Researcher: The target is translation initiation factor IF-2 from Aurantimonadaceae, possibly a single domain of it: MAKGIDSAIDSVSERVEGICEFLHELDSGKPVDEQALKTAVHDCANVSQSMKSLKRVAERLESQRKPSK

The starting nanobody, numbered sequentially along its chain, is: QVQLQESGGGLVAAGGSLRLSCAASGNTSSIIATGWYRQAPGKERELVASIFSDGSTDYADSVKGRFTISRDNAKNTVYLAMASLKPEDTAVYYCAAGLFYVEDPSGLKVAFYPYWGQGTQVTVSS

Structure prediction before any mutation:
């Protein structure tokens, strides 16, 4: 069973890649897919909240390592 | 690859109760933390309740004693039972799932949440 900071980060990265792909399609002049737009909007908000939760994890890890003895 | 779907939101009178559901699909065996967040208009999204793979739970002070988070592993569903609802509980409620958490020396668990549902609206009328 993989405990996955790597898997969790990969999942956020995949969402960012999906957002970027949608933006490239808009920039290319492709017709707007309304479902893709809705997904991209939700994914942007979700990535923001995911990064806040990661910041809290990092803060807890840093506080656990201080002071060392 | 985890998909989450919230349900159970709606309009309820102050003092009333609702139960939200968060159904998970995909790689559900890897989920070790599930949280309920809420976001009122013009406010930042806030964590209100968490449940972890060891069964432990945590709540924001603003909902302690009124909200209960629980899990049905057979259905891959996490619930948020909300009682004694107040108008200030009005928000879009999101479930989030994480594959990773850390525990500080006080026993407080903090999870990283890469997966989110689309949200369900809860409106509490006065």
């Amino acid at each position: 069973m993989a405990k996955g900071i790597d898997s969790a980060i990969d999942s956020v990265s995949e969402r960012v890649e999906g957002i970027c792909e949608f933006l490239h399609e808009l920039d290319s002049g492709k017709p707007v897919d309304e479902q893709a737009l809705k997904t991209a909007v939700h994914d942007c908000a979700n990535v923001s909240q995911s990064m806040k939760s990661l910041k809290r994890v990092a803060e807890r890890l840093e506080s656990q390592r201080k002071p060392s003895k | 690859q985890v998909q989450l779907q919230e349900s159970g939101g709606g309009l309820v009178a102050a003092g009333g109760s609702l139960r939200l559901s968060c159904a998970a699909s995909g790689n559900t065996s890897s989920i070790i933390a599930t949280g309920w967040y809420r976001q009122a208009p013009g406010k930042e999204r806030e964590l209100v309740a968490s449940i972890f793979s060891d069964g432990s739970t945590d709540y924001a002070d603003s909902v302690k004693g009124r909200f209960t988070i629980s899990r049905d592993n057979a259905k891959n569903t996490v619930y948020l039972a909300m009682a004694s609802l107040k108008p200030e509980d009005t928000a879009v409620y999101y479930c989030a799932a994480g594959l990773f958490y850390v525990e500080d020396p006080s026993g407080l668990k903090v999870a990283f949440y890469p997966y989110w549902g689309q949200g369900t609206q809860v409106t509490v009328s006065s």

Modeller: All structures and binding changes here are computed predictions, not laboratory measurements.

Researcher: What does V102I/F112L/P114T do in the binder's CDR3 loop?

Modeller: It is predicted to be beneficial and becomes the incumbent. I102 keeps the valine's contacts with target V57, R60 and L61. F112 lay against target A8, I9, V12, S50 and L54, whereas the leucine keeps A8 and L54 and trades the rest for I5, S53 and V57. T114 loses the proline's backbone hydrogen bond to target R15 but adds packing against S50. Nearby, binder A111 gains a backbone hydrogen bond to target S53. No single mutation can take the credit.

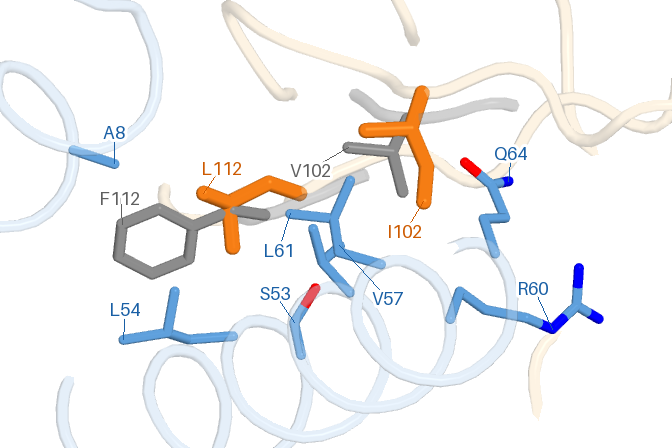
F112L and V102I (old side chains gray, new orange) beside target A8, L54, V57, R60 and L61 (blue). Each close-up shows one of several predicted models, with close polar atoms joined by dashes; the discussion ignores those that don't recur across predictions.

Researcher: How does I102G/D104L/P105G/Y115L compare with that?

Modeller: The calculation strongly disfavors it and finds no reliable placement for the binder. In the incumbent, I102 covers a largely nonpolar patch of target helix, D104 forms a salt bridge with target R60, and P105 rests on target Q64. The variant removes those side chains, and the glycines probably loosen the loop too.

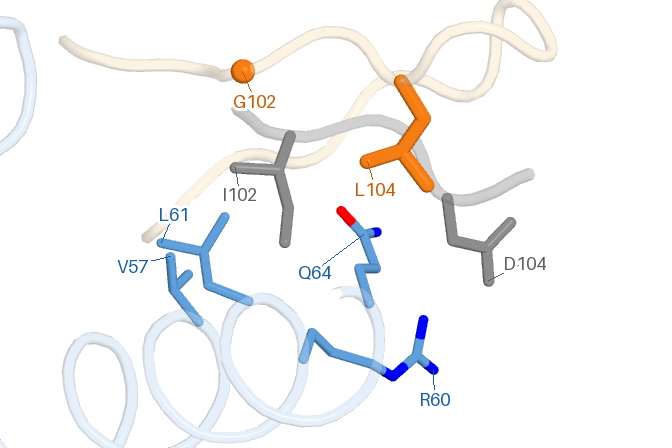
I102G and D104L, overlaid on the incumbent's pose, with target V57, R60, L61 and Q64.

Researcher: And D104N/Y115W?

Modeller: This pair is predicted to be highly deleterious, leaving the complex uncertain. Asparagine is shaped like aspartate but lacks the charge to pair with target R60. Binder Y115 only grazes target S11, R15 and N46, though tryptophan might not fit in its place. Either mutation could be responsible.

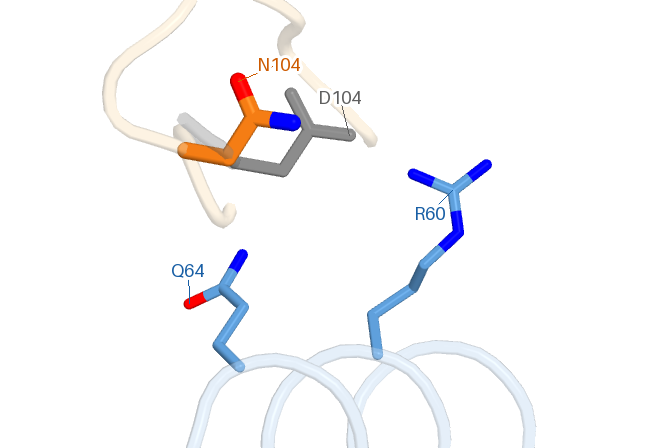
D104N, superimposed on the incumbent's pose, near target R60 and Q64.

Researcher: What about I102L/V110P/Y113G/Y115W?

Modeller: It is heavily disfavored, with no dependable bound structure. The incumbent's V110 leans on target R60, and its Y113 backbone hydrogen-bonds to target S53. Proline restricts a backbone while glycine frees it, so this stretch may lose the shape that fits the helix. The other mutations could also contribute.

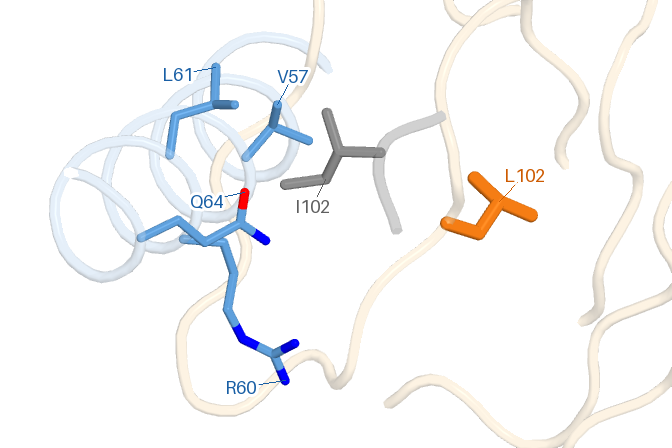
I102L, placed in the incumbent's pose, among target V57, R60, L61 and Q64.

Researcher: What comes of F100L/D104L/L112F/Y115Q?

Modeller: The predicted effect is severely deleterious, and the new contacts cannot be trusted. Binder F100 had lain against target G4 and I5, where glycine leaves room for a flat ring. Losing that ring and the D104 salt bridge to target R60 is a plausible cause, but the effects at 112 and 115 cannot be separated out.

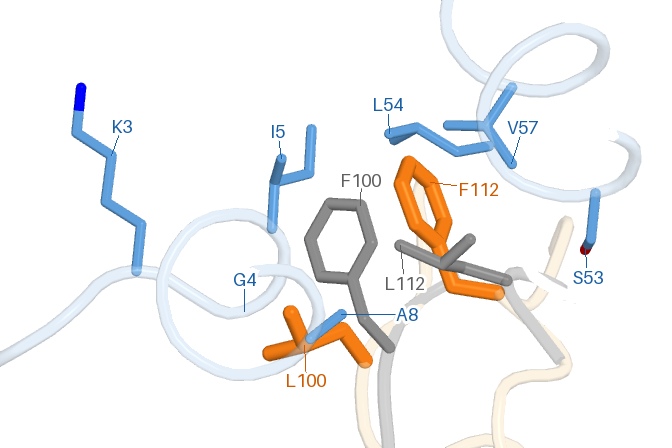
L112F and F100L, overlaid on the incumbent's pose, with target G4, I5, A8, L54 and V57.

Researcher: How does A111D/T114F fare?

Modeller: The calculation disfavors it sharply and settles on no clear binding mode. Binder A111 had a backbone hydrogen bond to target S53, and T114 touched target A8 and S50. A carboxylate so close to the helix may lose water without finding a partner, or the new ring may not suit this version of the loop.

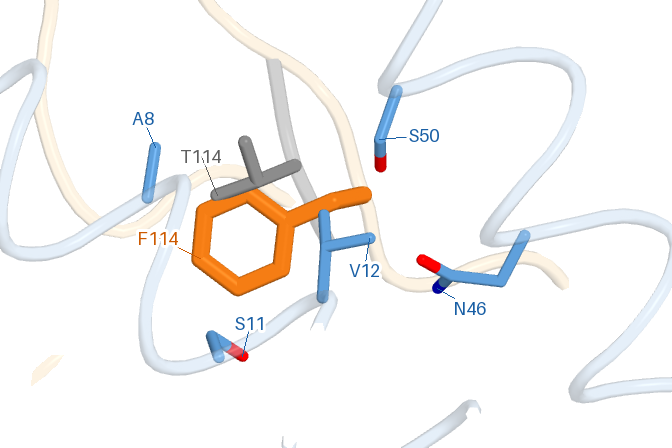
T114F with target A8, S11, V12, N46 and S50.

Researcher: And A111P/T114Y, at the same positions?

Modeller: That is also predicted to be highly deleterious, with the binder's position unresolved. Proline has no amide hydrogen and constrains the chain, which could disturb the backbone contact with target S53. Its effect cannot be told apart from the tyrosine's here.

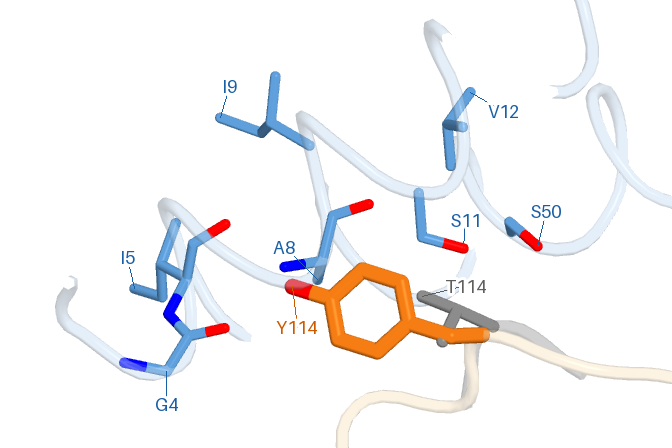
T114Y, superimposed on the incumbent's pose, near target A8, S11, V12 and S50.

Researcher: What happens with P105L/A111P?

Modeller: It is predicted to be neutral, so the incumbent stays. Where P105 simply rested on target Q64, L105 contacts Q64 and R65 and makes a backbone hydrogen bond to Q64. P111 loses the bond to target S53 and only brushes V57. Gain and loss may cancel, and proline at 111 is evidently tolerable in some settings.

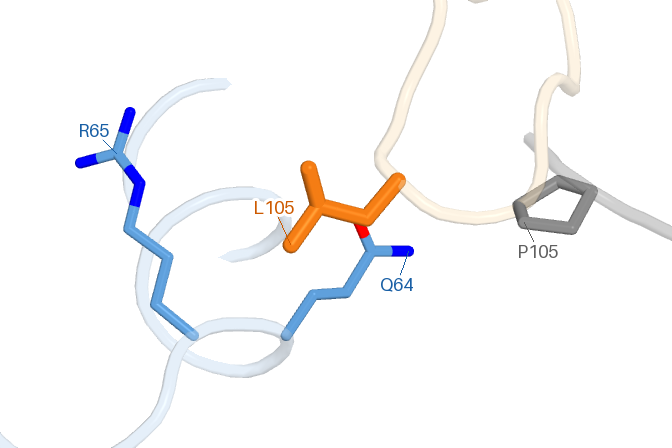
P105L beside target Q64 and R65, with the old binder laid onto the new pose.

Researcher: What is the result for I102H/L112R/Y113F?

Modeller: It is strongly disfavored, and no credible complex emerges. Binder L112 sits among target I5, A8, L54 and V57, a nonpolar groove where arginine's charge would probably be costly to bury. Histidine at 102 likewise brings polarity toward target V57 and L61. Y113F removes only a hydroxyl from a residue that bonded through its backbone.

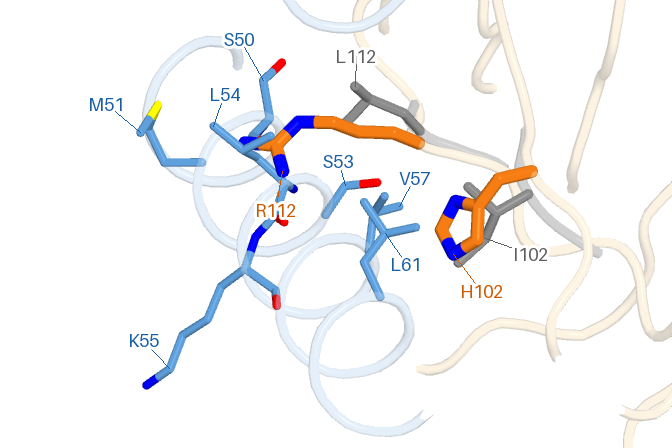
L112R and I102H, placed in the incumbent's pose, with target S53, L54, V57 and L61.

Researcher: How about L112F/T114Y?

Modeller: This variant is favored by the calculation and becomes the incumbent. F112 keeps target A8, S53 and L54, exchanging I5 and V57 for V12 and S50. While the threonine touched target A8 and S50, Y114 lies along S11, V12 and R15, hydrogen-bonding to R15 and the S11 backbone. A ring with a polar tip seems well matched to that mixed surface. Each mutation appeared earlier in a disfavored variant, so the accompanying residues matter.

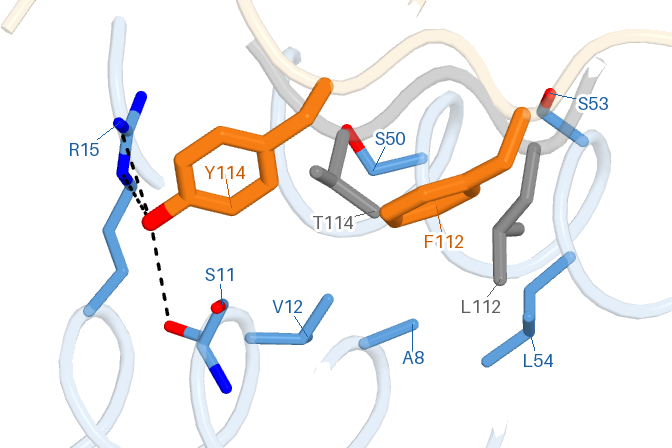
L112F and T114Y with target A8, S11, V12, R15, S50 and L54.

Researcher: From there, what does L108F/F112T/Y114V do?

Modeller: The prediction is strongly deleterious. Binder L108 had rested on target R60, but F108 finds no lasting partner. T112 touches target L54 and V57, giving up A8, V12, S50 and S53. V114 contacts target A8 and V12 without the tyrosine's hydrogen bonds. Shrinking both aromatics probably leaves the groove underfilled.

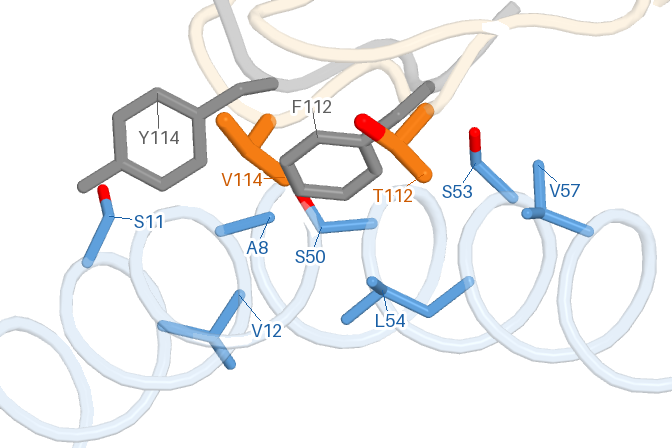
F112T and Y114V beside target A8, S11, V12, L54 and V57.

Researcher: And P105L/L108G?

Modeller: It is predicted to be beneficial, and both mutations carry forward. The binder's packing from 105 onto target Q64 and from 108 onto target R60 fades to glancing contact. Y114 now bonds to target R15 through the backbone instead, and F112 loses target S53. These contacts do not explain the gain.

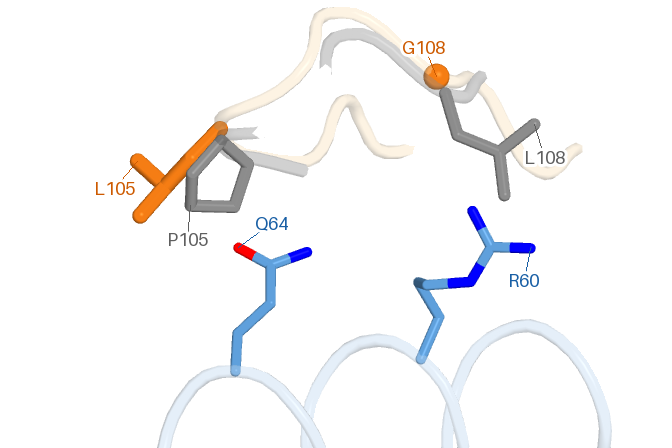
P105L and L108G near target R60 and Q64.

Researcher: What follows from I32K/I102V/G108L/V110A?

Modeller: The calculation favors it, making it the incumbent. L108 again lies against target R60. The smaller V102 retains target M1, V57, R60 and L61, and A110 retains R56, V57 and R60. Position 32, in CDR1, has no persistent target contact before or after. Binder R45 gains a hydrogen bond to target N46, and Y114 regains one to target R15, though some packing elsewhere is lost. Smaller side chains may let the loop seat better, but no mutation is isolated.

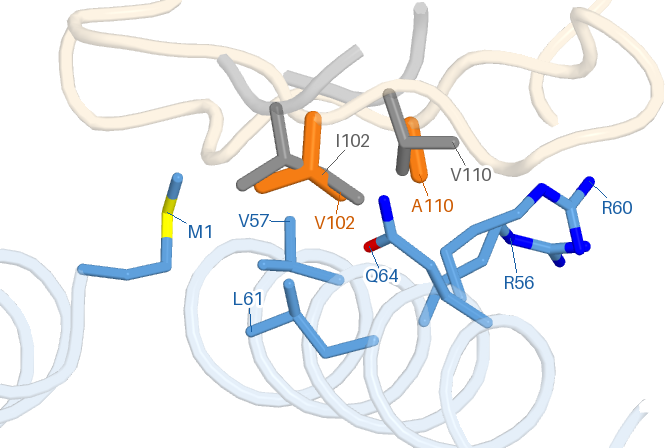
I102V and V110A with target M1, R56, V57, R60 and L61.

Researcher: How does K109Q/Y114Q compare?

Modeller: It is heavily disfavored, with no convincing docked arrangement. Binder K109 only skimmed target R60, whereas Y114 packed against and hydrogen-bonded to target S11 and R15. Losing the tyrosine is therefore the likelier cause, since glutamine offers hydrogen bonds but no broad, rigid ring.

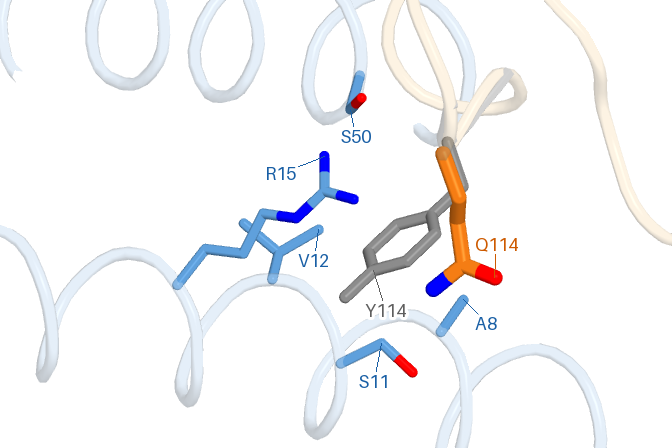
Y114Q, overlaid on the incumbent's pose, near target S11, V12, R15 and S50.

Researcher: What about V102I/A110V/A111E?

Modeller: That is predicted to be severely deleterious, and the bound geometry is uncertain. I102 and V110 both occurred in earlier incumbents, which points suspicion at E111. It puts a charge where alanine lightly touched target S53 and V57, echoing the variant with A111D, although neither acid appears alone.

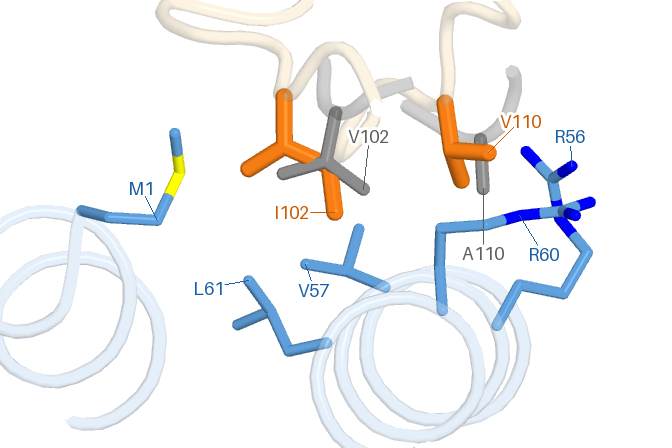
V102I and A110V beside target M1, R56, V57, R60 and L61.

Researcher: And D104M/L108I/A110L/Y114K?

Modeller: The calculation strongly disfavors it and cannot place the binder reliably. Binder D104, L108 and A110 all contacted target R60, so its surroundings are reshaped and lose a negative charge. Lysine at 114 also replaces the ring with a positive charge near target R15, which may repel it.

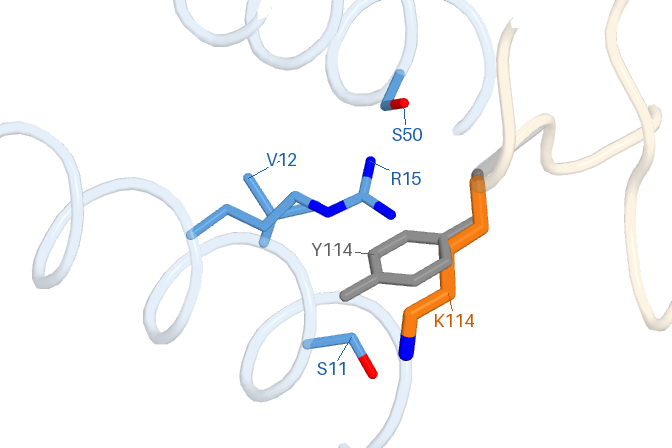
Y114K, superimposed on the incumbent's pose, with target S11, V12, R15 and S50.

Researcher: Which design is best overall?

Modeller: The incumbent produced by I32K/I102V/G108L/V110A: QVQLQESGGGLVAAGGSLRLSCAASGNTSSIKATGWYRQAPGKERELVASIFSDGSTDYADSVKGRFTISRDNAKNTVYLAMASLKPEDTAVYYCAAGLFYVEDLSGLKAAFYYYWGQGTQVTVSS

Its net changes are I32K/P105L/V110A/P114Y. The calculation favors it greatly over the start, with moderate confidence in the predicted interface.

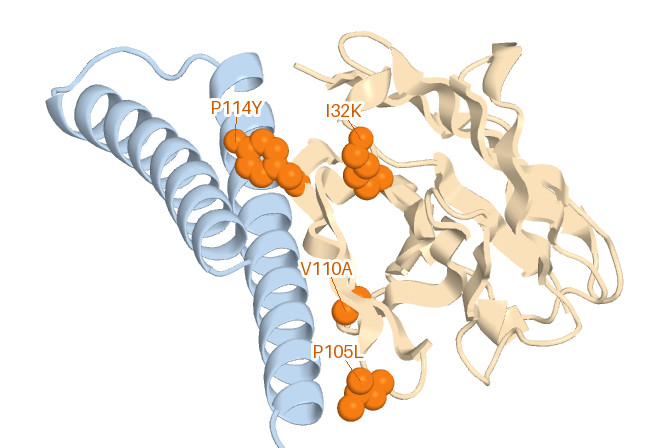
The whole final complex, with the target pale blue, the binder pale orange and side chains that differ from the start as orange spheres.

Researcher: What does this target want from a binder?

Modeller: The predictions favor a largely nonpolar CDR3 spread across the target's helices. Phenylalanine at 112 fills the groove at target A8, V12, S50 and L54, paired with tyrosine at 114 to hydrogen-bond with target S11 and R15. F100 covers target G4, A8 and V57. Aliphatic side chains suit the area around target V57 and R60: valine or isoleucine at 102, and alanine or valine at 110. Every favored design also keeps D104 near target R60.

The binder's Y113 backbone bonds to target S50 and S53. Its framework adds polar contacts, with E44 meeting target K52, R45 meeting N46, W116 meeting S50 and Q118 meeting H42, though no variant tests those framework residues.

The predictions argue against charge at binder 111 or 112, exchanging Y114 for valine, glutamine or lysine, and replacing D104 or Y115. Each warning rests on combined mutations, so the blame on any one position remains an inference.